The target is the transcriptional repressor MprA from Acholeplasmataceae, possibly a single domain of it: MKKYQNLQTLDINLQKFRKNGAYKRYSKELTDADLNVLFCIKFHDDSREKIKLTDIALRLGLTLPAVTHKVNDLEERGLIIKIASNVDKRIINLEMTTEAHKYVDQVIDKYYSPLIKISNYLGEEDTKALNRIIRKINSLGKLK

The starting design is a 92-residue minibinder: GPEGAPLPPEAKAELREQLRQLRAIEDTDNEYLREMVNMRVLSRLLDILERYGGGKHPLLERVARAGLEAYIENDPPSNRRLARLLREAIAA

The two are predicted to dock like this:
């Protein structure tokens, strides 16, 4: 009986958490799908290796064709530049244009506002622990 | 044997690349970058285990489990443990 009480508590907490992230349009220029890709590029701060299509596919849990299609759309709209890798010309690296930076910078704080509030309340250590727990749950079955 | 079949040179080369990726972020404070590298490394280690593991390869399985631990924990100690096991697998 006690274990079901704890499971009900977990279920109720997850339902409340889901409601706190209710959809809100943050940009007239960029969909959430656009923003997911652009945020991957923006947060990839690695002086030794730029982000590539496979990194985005892995991060977002999407197929490579789906990411390629979105990146091509963003490139046609002047928001992303494809750059051949200096190390391997078959690798296509990605950068945002100045216009994309402008649109992303206009919405990023509002887009992340709910998570900023949670992170500030929990503190750095508990936010890290939450991420670790979620990664652990998401990894079920990876080494079957 | 207890470590599984000997790894061919191409498998070791792929493991060396994963070790290089880990070394590139050894000193980073950027948790996003560490997570991105850990995800990429884990994905590649699972692919290596599938291609070269032949269903039972204890050494590659330990390396892949350390890769999963590094992704879950996302911290320097777990990265160092993974790097150590990669060096062992390359040398074996």
């Amino acid at each position: 009986m006690k274990k079901y009480q704890n499971l009900q508590t977990l279920d109720i907490n997850l339902q409340k958490f889901r409601k706190n992230g209710a959809y809100k349009r943050y940009s007239k220029e960029l969909t959430d799908a656009d923003l997911n890709v652009l945020f991957c590029i923006k947060f990839h701060d690695d002086s030794r290796e730029k982000i590539k299509l496979t990194d985005i596919a892995l991060r977002l849990g999407l197929t490579l064709p789906a990411v390629t299609h979105k990146v091509n759309d963003l490139e046609e709209r002047g928001l992303i530049i494809k750059i051949a890798s200096n190390v391997d010309k078959r690798i296509i690296n990605l950068e945002m244009t100045t216009e994309a930076h402008k649109y992303v910078d206009q919405v990023i704080d509002k887009y992340y506002s709910p998570l900023i509030k949670i992170s500030n309340y929990l503190g750095e250590e508990d936010t890290k622990a939450l991420n670790r727990i979620i990664r652990k749950i998401n990894s079920l079955g990876k080494l079957k | 044997g207890p470590e599984g079949a000997p790894l061919p040179p191409e498998a070791k080369a792929e493991l060396r690349e994963q070790l290089r990726q880990l070394r590139a972020i050894e000193d980073t404070d950027n948790e996003y970058l560490r997570e991105m590298v850990n995800m990429r490394v884990l994905s590649r280690l699972l692919d290596i285990l599938e291609r070269y593991g032949g269903g039972k390869h204890p050494l590659l399985e330990r390396v892949a489990r350390a890769g999963l631990e590094a992704y879950i924990e996302n911290d320097p100690p777990s990265n160092r443990r993974l790097a150590r096991l990669l060096r062992e697998a390359i040398a074996a």

The site has two parts. One combines target Phe43 and Leu58 with charged neighbours, including Glu49, Asp55 and Arg59. The other is a basic helix bearing target Lys128, Arg132, Arg135 and Lys136, followed by a loop containing Leu143. The binder meets them mainly with its second and third helices.

Structures and outcomes alike are computed rather than measured, with each substitution judged by its modelled interface. Every candidate is built on and compared with the baseline, the best design so far. Residues belong to the binder unless identified as the target's.

The first candidate is I72E. Ile72, in helix 3, packs against target Lys136 and makes a backbone hydrogen bond to target Arg135. The result is a large predicted loss, and no reliable binding pose emerges. Although glutamate complements the local charge, the position may need a nonpolar surface against the lysine's hydrocarbon stem.

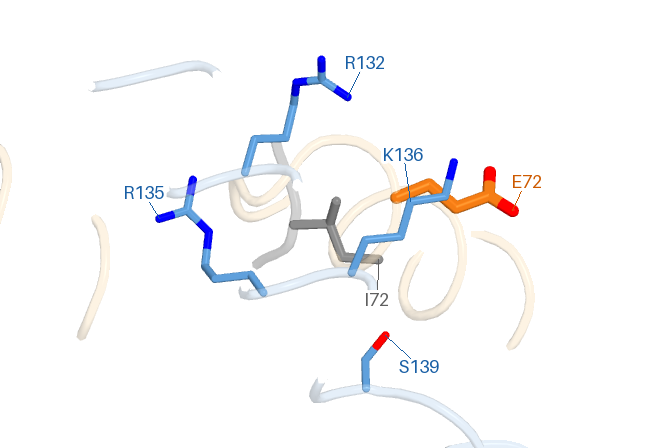
I72E is overlaid on the baseline pose near target Arg132, Arg135 and Lys136, with the old side chain gray, the new one orange and target residues blue. In every panel, a dashed line is a polar contact in that particular model; a bond that most other predictions lack is treated as absent in the text.

Y32N and L68M come next. Tyr32, in helix 2, lies against target Phe43, His44 and Arg59 and hydrogen-bonds to the backbone of target Cys40; Leu68, in helix 3, touches target Leu143. Predicted affinity is far lower, and the placement becomes uncertain. Losing the broad aromatic ring is a plausible cause, but the two effects cannot be separated.

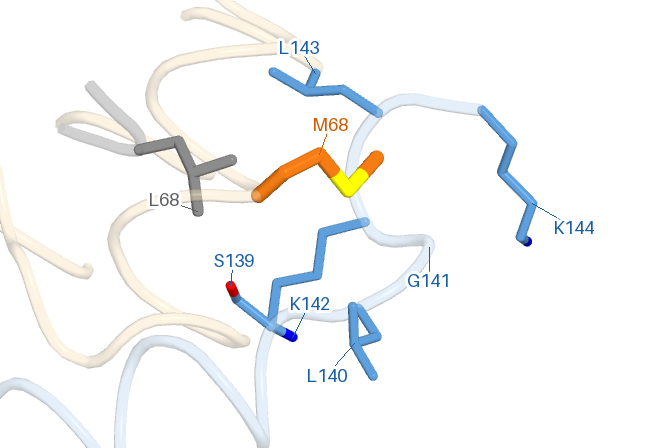
L68M is overlaid on the baseline pose beside target residues Ser139 to Lys144.

The next candidate combines R40Q, L42R and E73V. In helix 2, Arg40 forms salt bridges with target Glu49 and Asp55, and Leu42 grazes target Lys142; in helix 3, Glu73 pairs with target Arg132. A large predicted loss follows, with no dependable pose. Removing charge pairs from both parts of the site could explain it, as could adding arginine near a lysine.

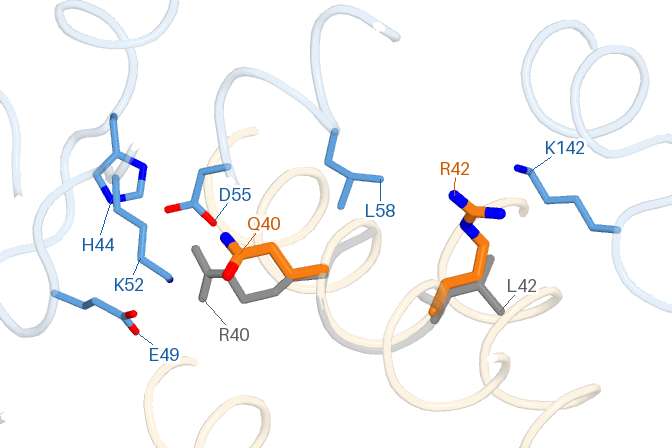
R40Q and L42R are overlaid on the baseline pose near target Glu49, Asp55 and Lys142.

A24Q is paired with M39Q. Ala24, in helix 1, scarcely reaches target Arg48, while Met39, in helix 2, rests on target Leu58 and Arg59. Predicted affinity is higher, and both substitutions enter the baseline. Gln24 brushes target Glu49, and Gln39 keeps the Leu58 packing while hydrogen-bonding to that residue's backbone. Glu35 and Asn74 also settle against target Arg135. The new hydrogen bond may help, though neither substitution is tested alone.

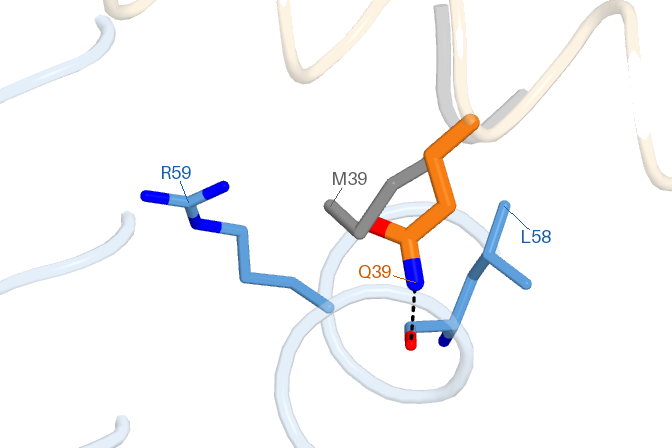
M39Q is shown with target Leu58 and Arg59.

R40F replaces the arginine that now pairs with target Asp55 and sits near the like charge of target Lys52. The predicted loss is large, and the complex has no trustworthy arrangement. Phenylalanine cannot form a salt bridge, which apparently matters more than relieving repulsion from the lysine.

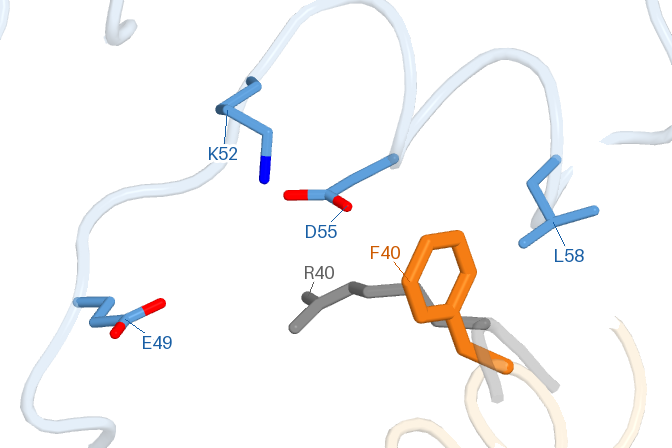
R40F is overlaid on the baseline pose among target Glu49, Lys52, Asp55 and Leu58.

M36Q and I72D alter both contact helices. Met36 packs on target Asp55 and Arg59, and Ile72 on target Arg132 and Lys136. Predicted affinity falls sharply, leaving the pose unresolved. The result echoes I72E and suggests that an acid suits position 72 poorly, although Gln36 may contribute.

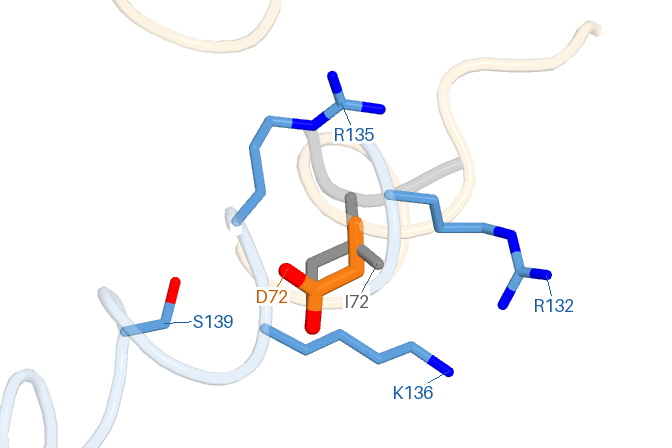
I72D is shown with target Arg132, Arg135, Lys136 and Ser139.

L49H changes a helix 2 residue that only skims target Leu143. It brings a predicted gain and joins the baseline. His49 touches that leucine just as lightly, so the contacts do not explain the improvement.

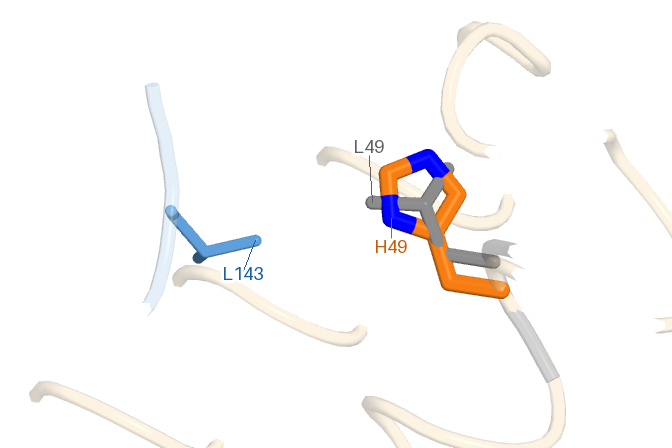
L49H is shown beside target Leu143.

N30D is tested with Q39M. Asn30, in the loop before helix 2, hydrogen-bonds to target Asp46, and Gln39 to the backbone of target Leu58. Predicted affinity is lower. Both bonds disappear: Asp30 merely grazes target Ser47, and Met39 returns to packing on target Leu58 and Arg59. Placing an acid near the target's acidic loop may account for some of the loss.

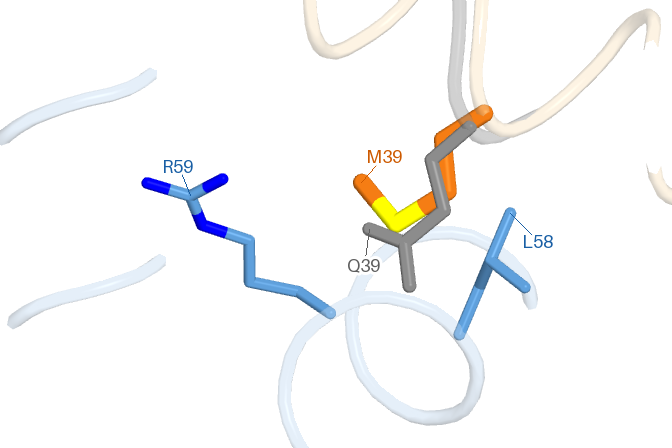
Q39M is shown with target Leu58 and Arg59.

E31D shortens a helix 2 side chain that both packs against target Lys128 and forms a salt bridge with it. Predicted affinity is essentially unchanged, and the baseline stands. Asp31 gives up the packing but retains the bridge, suggesting that either acid serves here.

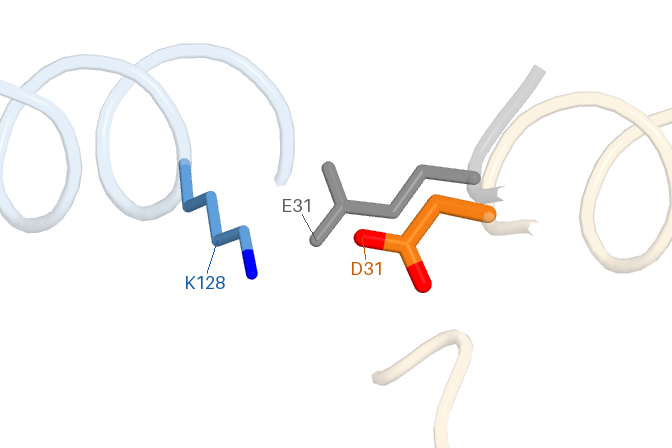
E31D is shown with target Lys128.

Another candidate combines Q39M, I72Q and N74Q. Gln39 holds target Leu58, Ile72 lies on target Arg132 and Lys136, and the loop residue Asn74 touches target Arg135. The prediction is about level, so none is kept. Met39 loses the backbone hydrogen bond, Gln72 still packs on target Lys136, Gln74 retains its contact, and Glu73 gains a salt bridge to that same lysine. Neither Gln39 nor Ile72 appears indispensable, though opposing effects could be cancelling.

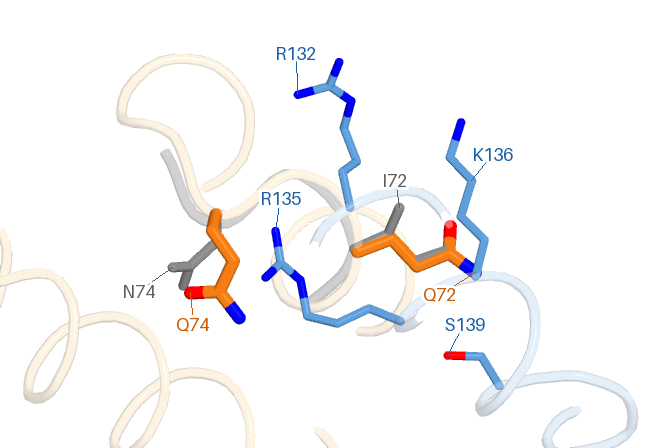
I72Q and N74Q are shown with target Arg132, Arg135, Lys136 and Ser139.

Q39L and Y71F each remove a polar group. Gln39 bonds to the backbone of target Leu58, while Tyr71, in helix 3, packs on target Arg135 and shares a backbone hydrogen bond with it. The predicted loss is large, and no convincing pose is found. Since methionine can be tolerated at 39, leucine's branched shape or the missing tyrosine hydroxyl is a likelier cause than the lost amide alone.

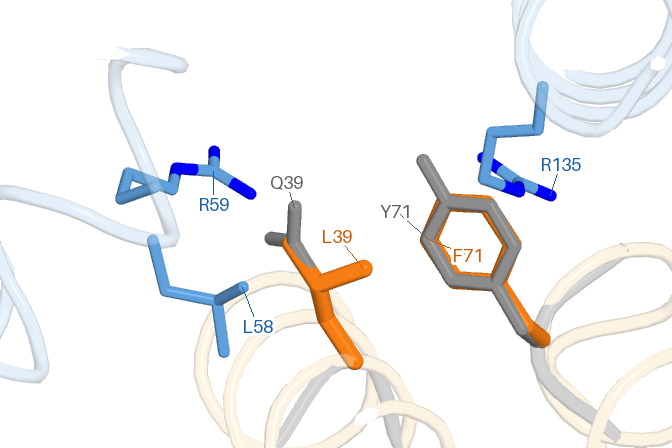
Y71F and Q39L are overlaid on the baseline pose near target Leu58, Arg59 and Arg135.

L46S and L68W change two leucines. Leu46, in helix 2, packs on target Lys142 and Leu143, and Leu68 on target Ser139 and Leu143. Predicted affinity is much lower. Trp68 hydrogen-bonds to target Ser139 and still meets target Leu143, but Ser46 hardly reaches the target, and Ala64 loses its contact with that leucine. The added bond probably cannot offset a disturbed hydrophobic cluster.

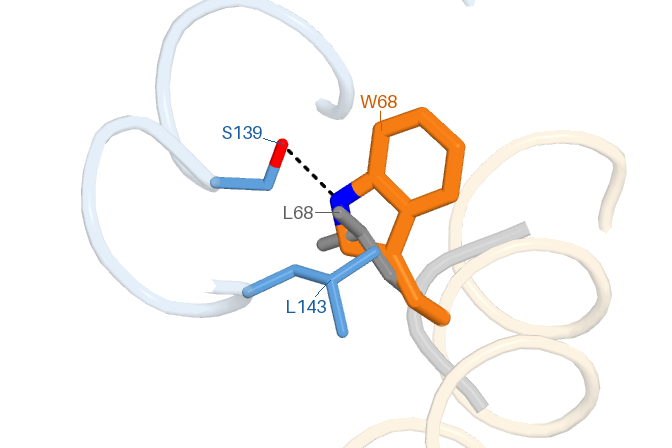
L68W is shown with target Ser139 and Leu143.

S43W enlarges a helix 2 residue that touches target Leu58. There is no appreciable predicted change, and serine stays. Trp43 packs on the same leucine while contacts elsewhere rearrange, so there seems to be room for bulk but little reward for it.

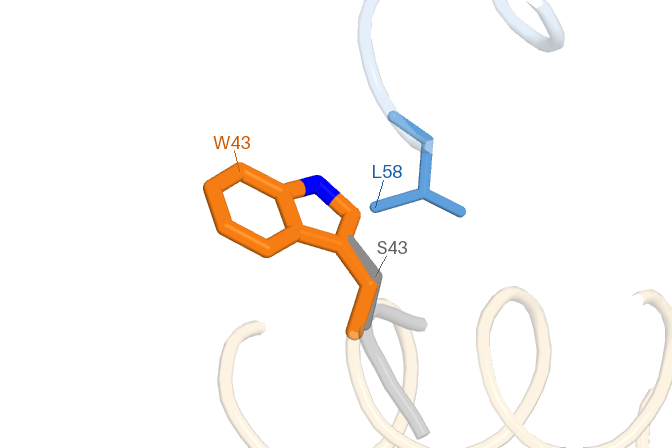
S43W is shown beside target Leu58.

Q24R replaces a glutamine that, in the current baseline, hydrogen-bonds to target Glu49. Predicted affinity holds steady, and the substitution is not adopted. Arg24 forms salt bridges with target Asp46 and Glu49, but such pairs may add little if they remain exposed to water.

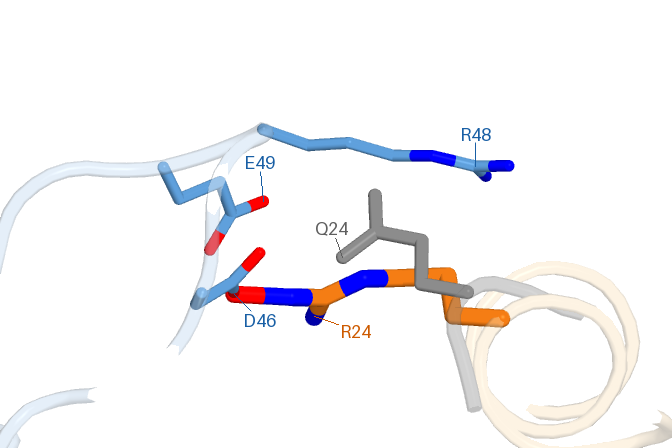
Q24R is shown with target Asp46, Arg48 and Glu49.

Q24A, E31D and R84E are then combined. Gln24 bonds to target Glu49, Glu31 pairs with target Lys128, and Arg84, in helix 4, makes no lasting target contact. The outcome is a predicted gain, and all three are carried forward. Ala24 gives up the hydrogen bond, Asp31 keeps the salt bridge, and Glu84 stays off the interface. Asn30 gains a bond to target Asp45, as it did with E31D alone, which left the prediction level. A more negative binder might suit the basic site, but no single substitution can be credited.

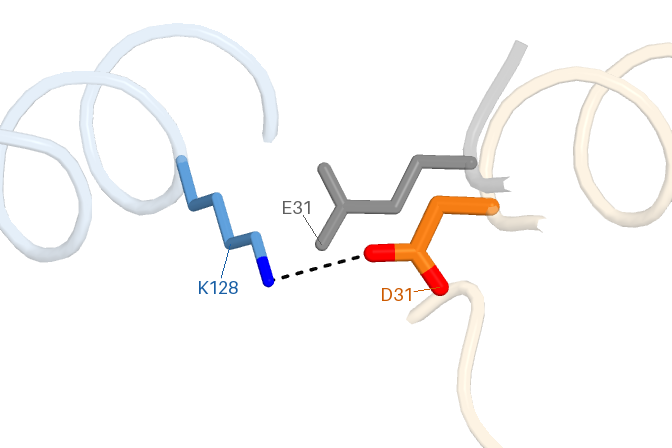
E31D is shown next to target Lys128.

L46R accompanies I72D. Leu46 lies against target Lys142 and Leu143, and Ile72 against target Arg132 and Lys136. A large predicted loss results. Asp72 gains a hydrogen bond to target Ser139, but Arg46 makes no stable contact, and Ala64 and Arg65 both release target Leu143. Disrupted packing around that leucine and the acid at 72 may each contribute.

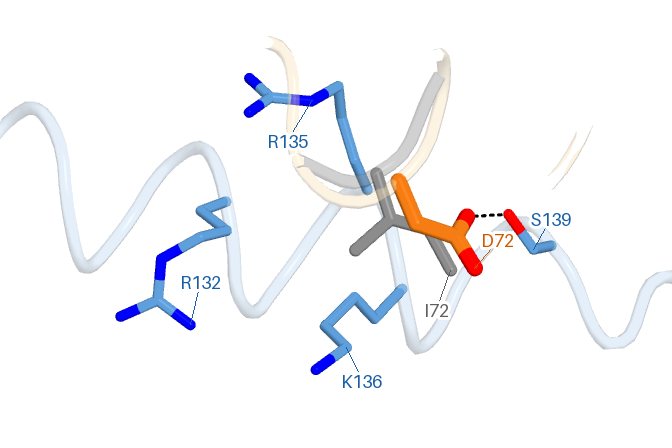
I72D is shown among target Arg132, Arg135, Lys136 and Ser139.

I72M exchanges the isoleucine on target Arg132 and Lys136 for a flexible nonpolar chain. Predicted affinity is lower. Met72 packs on target Lys136 and Ser139 but leaves target Arg132. Hydrophobicity alone seems insufficient, and isoleucine's compact shape may fit better.

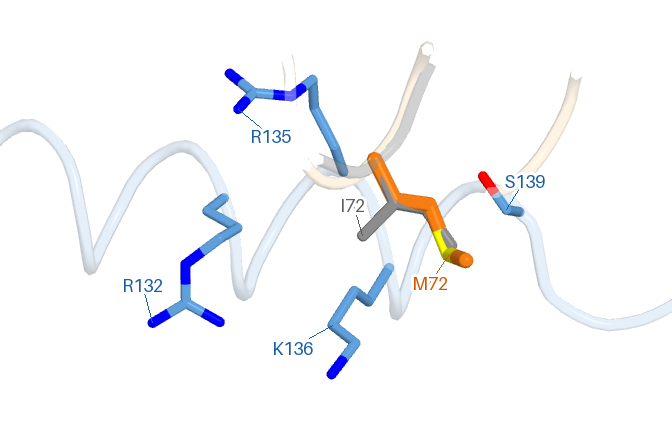
I72M is shown with target Arg132, Arg135, Lys136 and Ser139.

R40N, L42I and H49R all fall in helix 2. Arg40 bridges target Glu49 and Asp55, while Leu42 and His49 lightly touch target Lys142 and Leu143, respectively. Together they give a predicted loss. Asn40 hydrogen-bonds to target Asp55 and packs on target Leu58, Ile42 loses contact, and Arg49 remains peripheral. Trading salt bridges for a neutral hydrogen bond is a likely cost, consistent with the earlier replacements of Arg40.

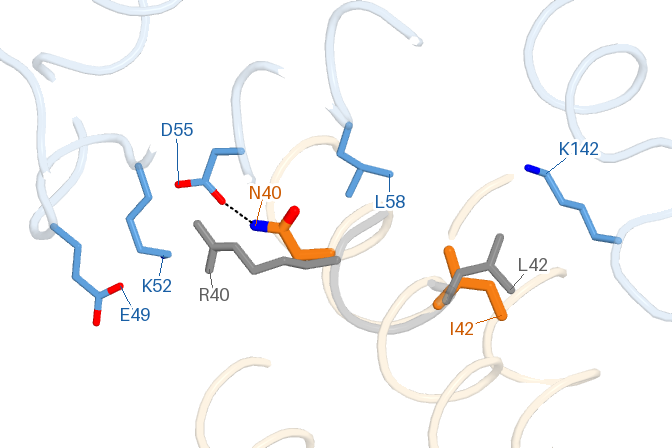
R40N and L42I are shown near target Glu49, Asp55, Leu58 and Lys142.

L42P and S43F change neighbours that graze target Lys142 and pack on target Leu58, respectively. Predicted affinity declines. Phe43 reaches both of those residues and Pro42 neither, while the salt bridges from Asp31 to target Lys128 and from Glu35 to target Arg59 disappear. Because tryptophan is tolerated at 43, distortion of helix 2 by proline is the more likely explanation.

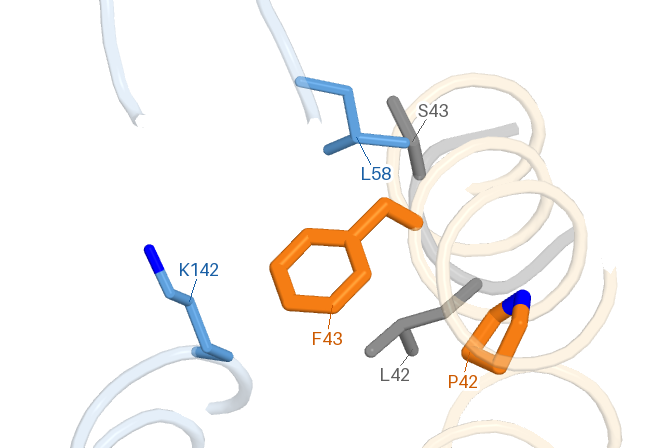
S43F and L42P are shown with target Leu58 and Lys142.

The best design overall is the baseline that emerged from Q24A, E31D and R84E. It differs from the start by E31D, M39Q, L49H and R84E, with much higher predicted affinity and a confidently modelled interface: GPEGAPLPPEAKAELREQLRQLRAIEDTDNDYLREMVNQRVLSRLLDIHERYGGGKHPLLERVARAGLEAYIENDPPSNRRLAELLREAIAA

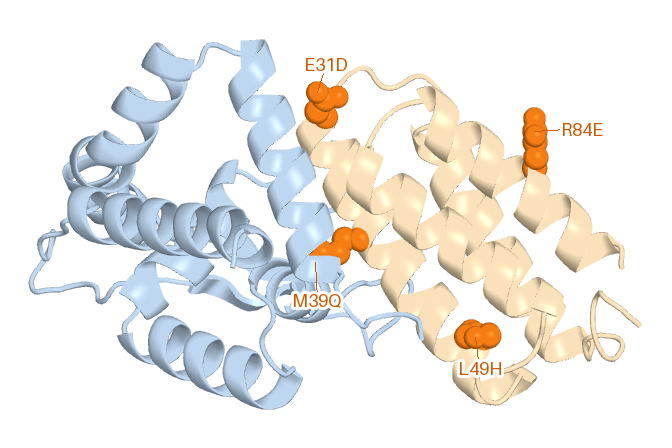
The whole final complex shows the target in pale blue, the binder in pale orange and the side chains that differ from the start as orange spheres.

Along helix 2, the predictions favor arginine at 40, facing target Glu49 and Asp55, and either acid at 31, facing target Lys128. The best design also sets Glu35 against target Arg59 and Arg135, Tyr32 against target Phe43 and Arg59, and Gln39 against the backbone of target Leu58, although methionine can serve at 39 in some combinations. Histidine is preferred to leucine at 49, for reasons the contacts leave open.

On the other side of the site, the predictions favor isoleucine at 72 against the stems of target Arg132 and Lys136. They also support keeping Tyr71 on target Arg135, Glu73 paired with target Arg132, and leucines at 46 and 68 near the target's Ser139 to Leu143 stretch, though these were changed only in combinations. They argue against an acid at 72 despite its basic surroundings, an uncharged residue at 40, polar replacements at 46 and proline within helix 2. Extra bulk at 43 and extra salt bridges from 24 bring no predicted advantage.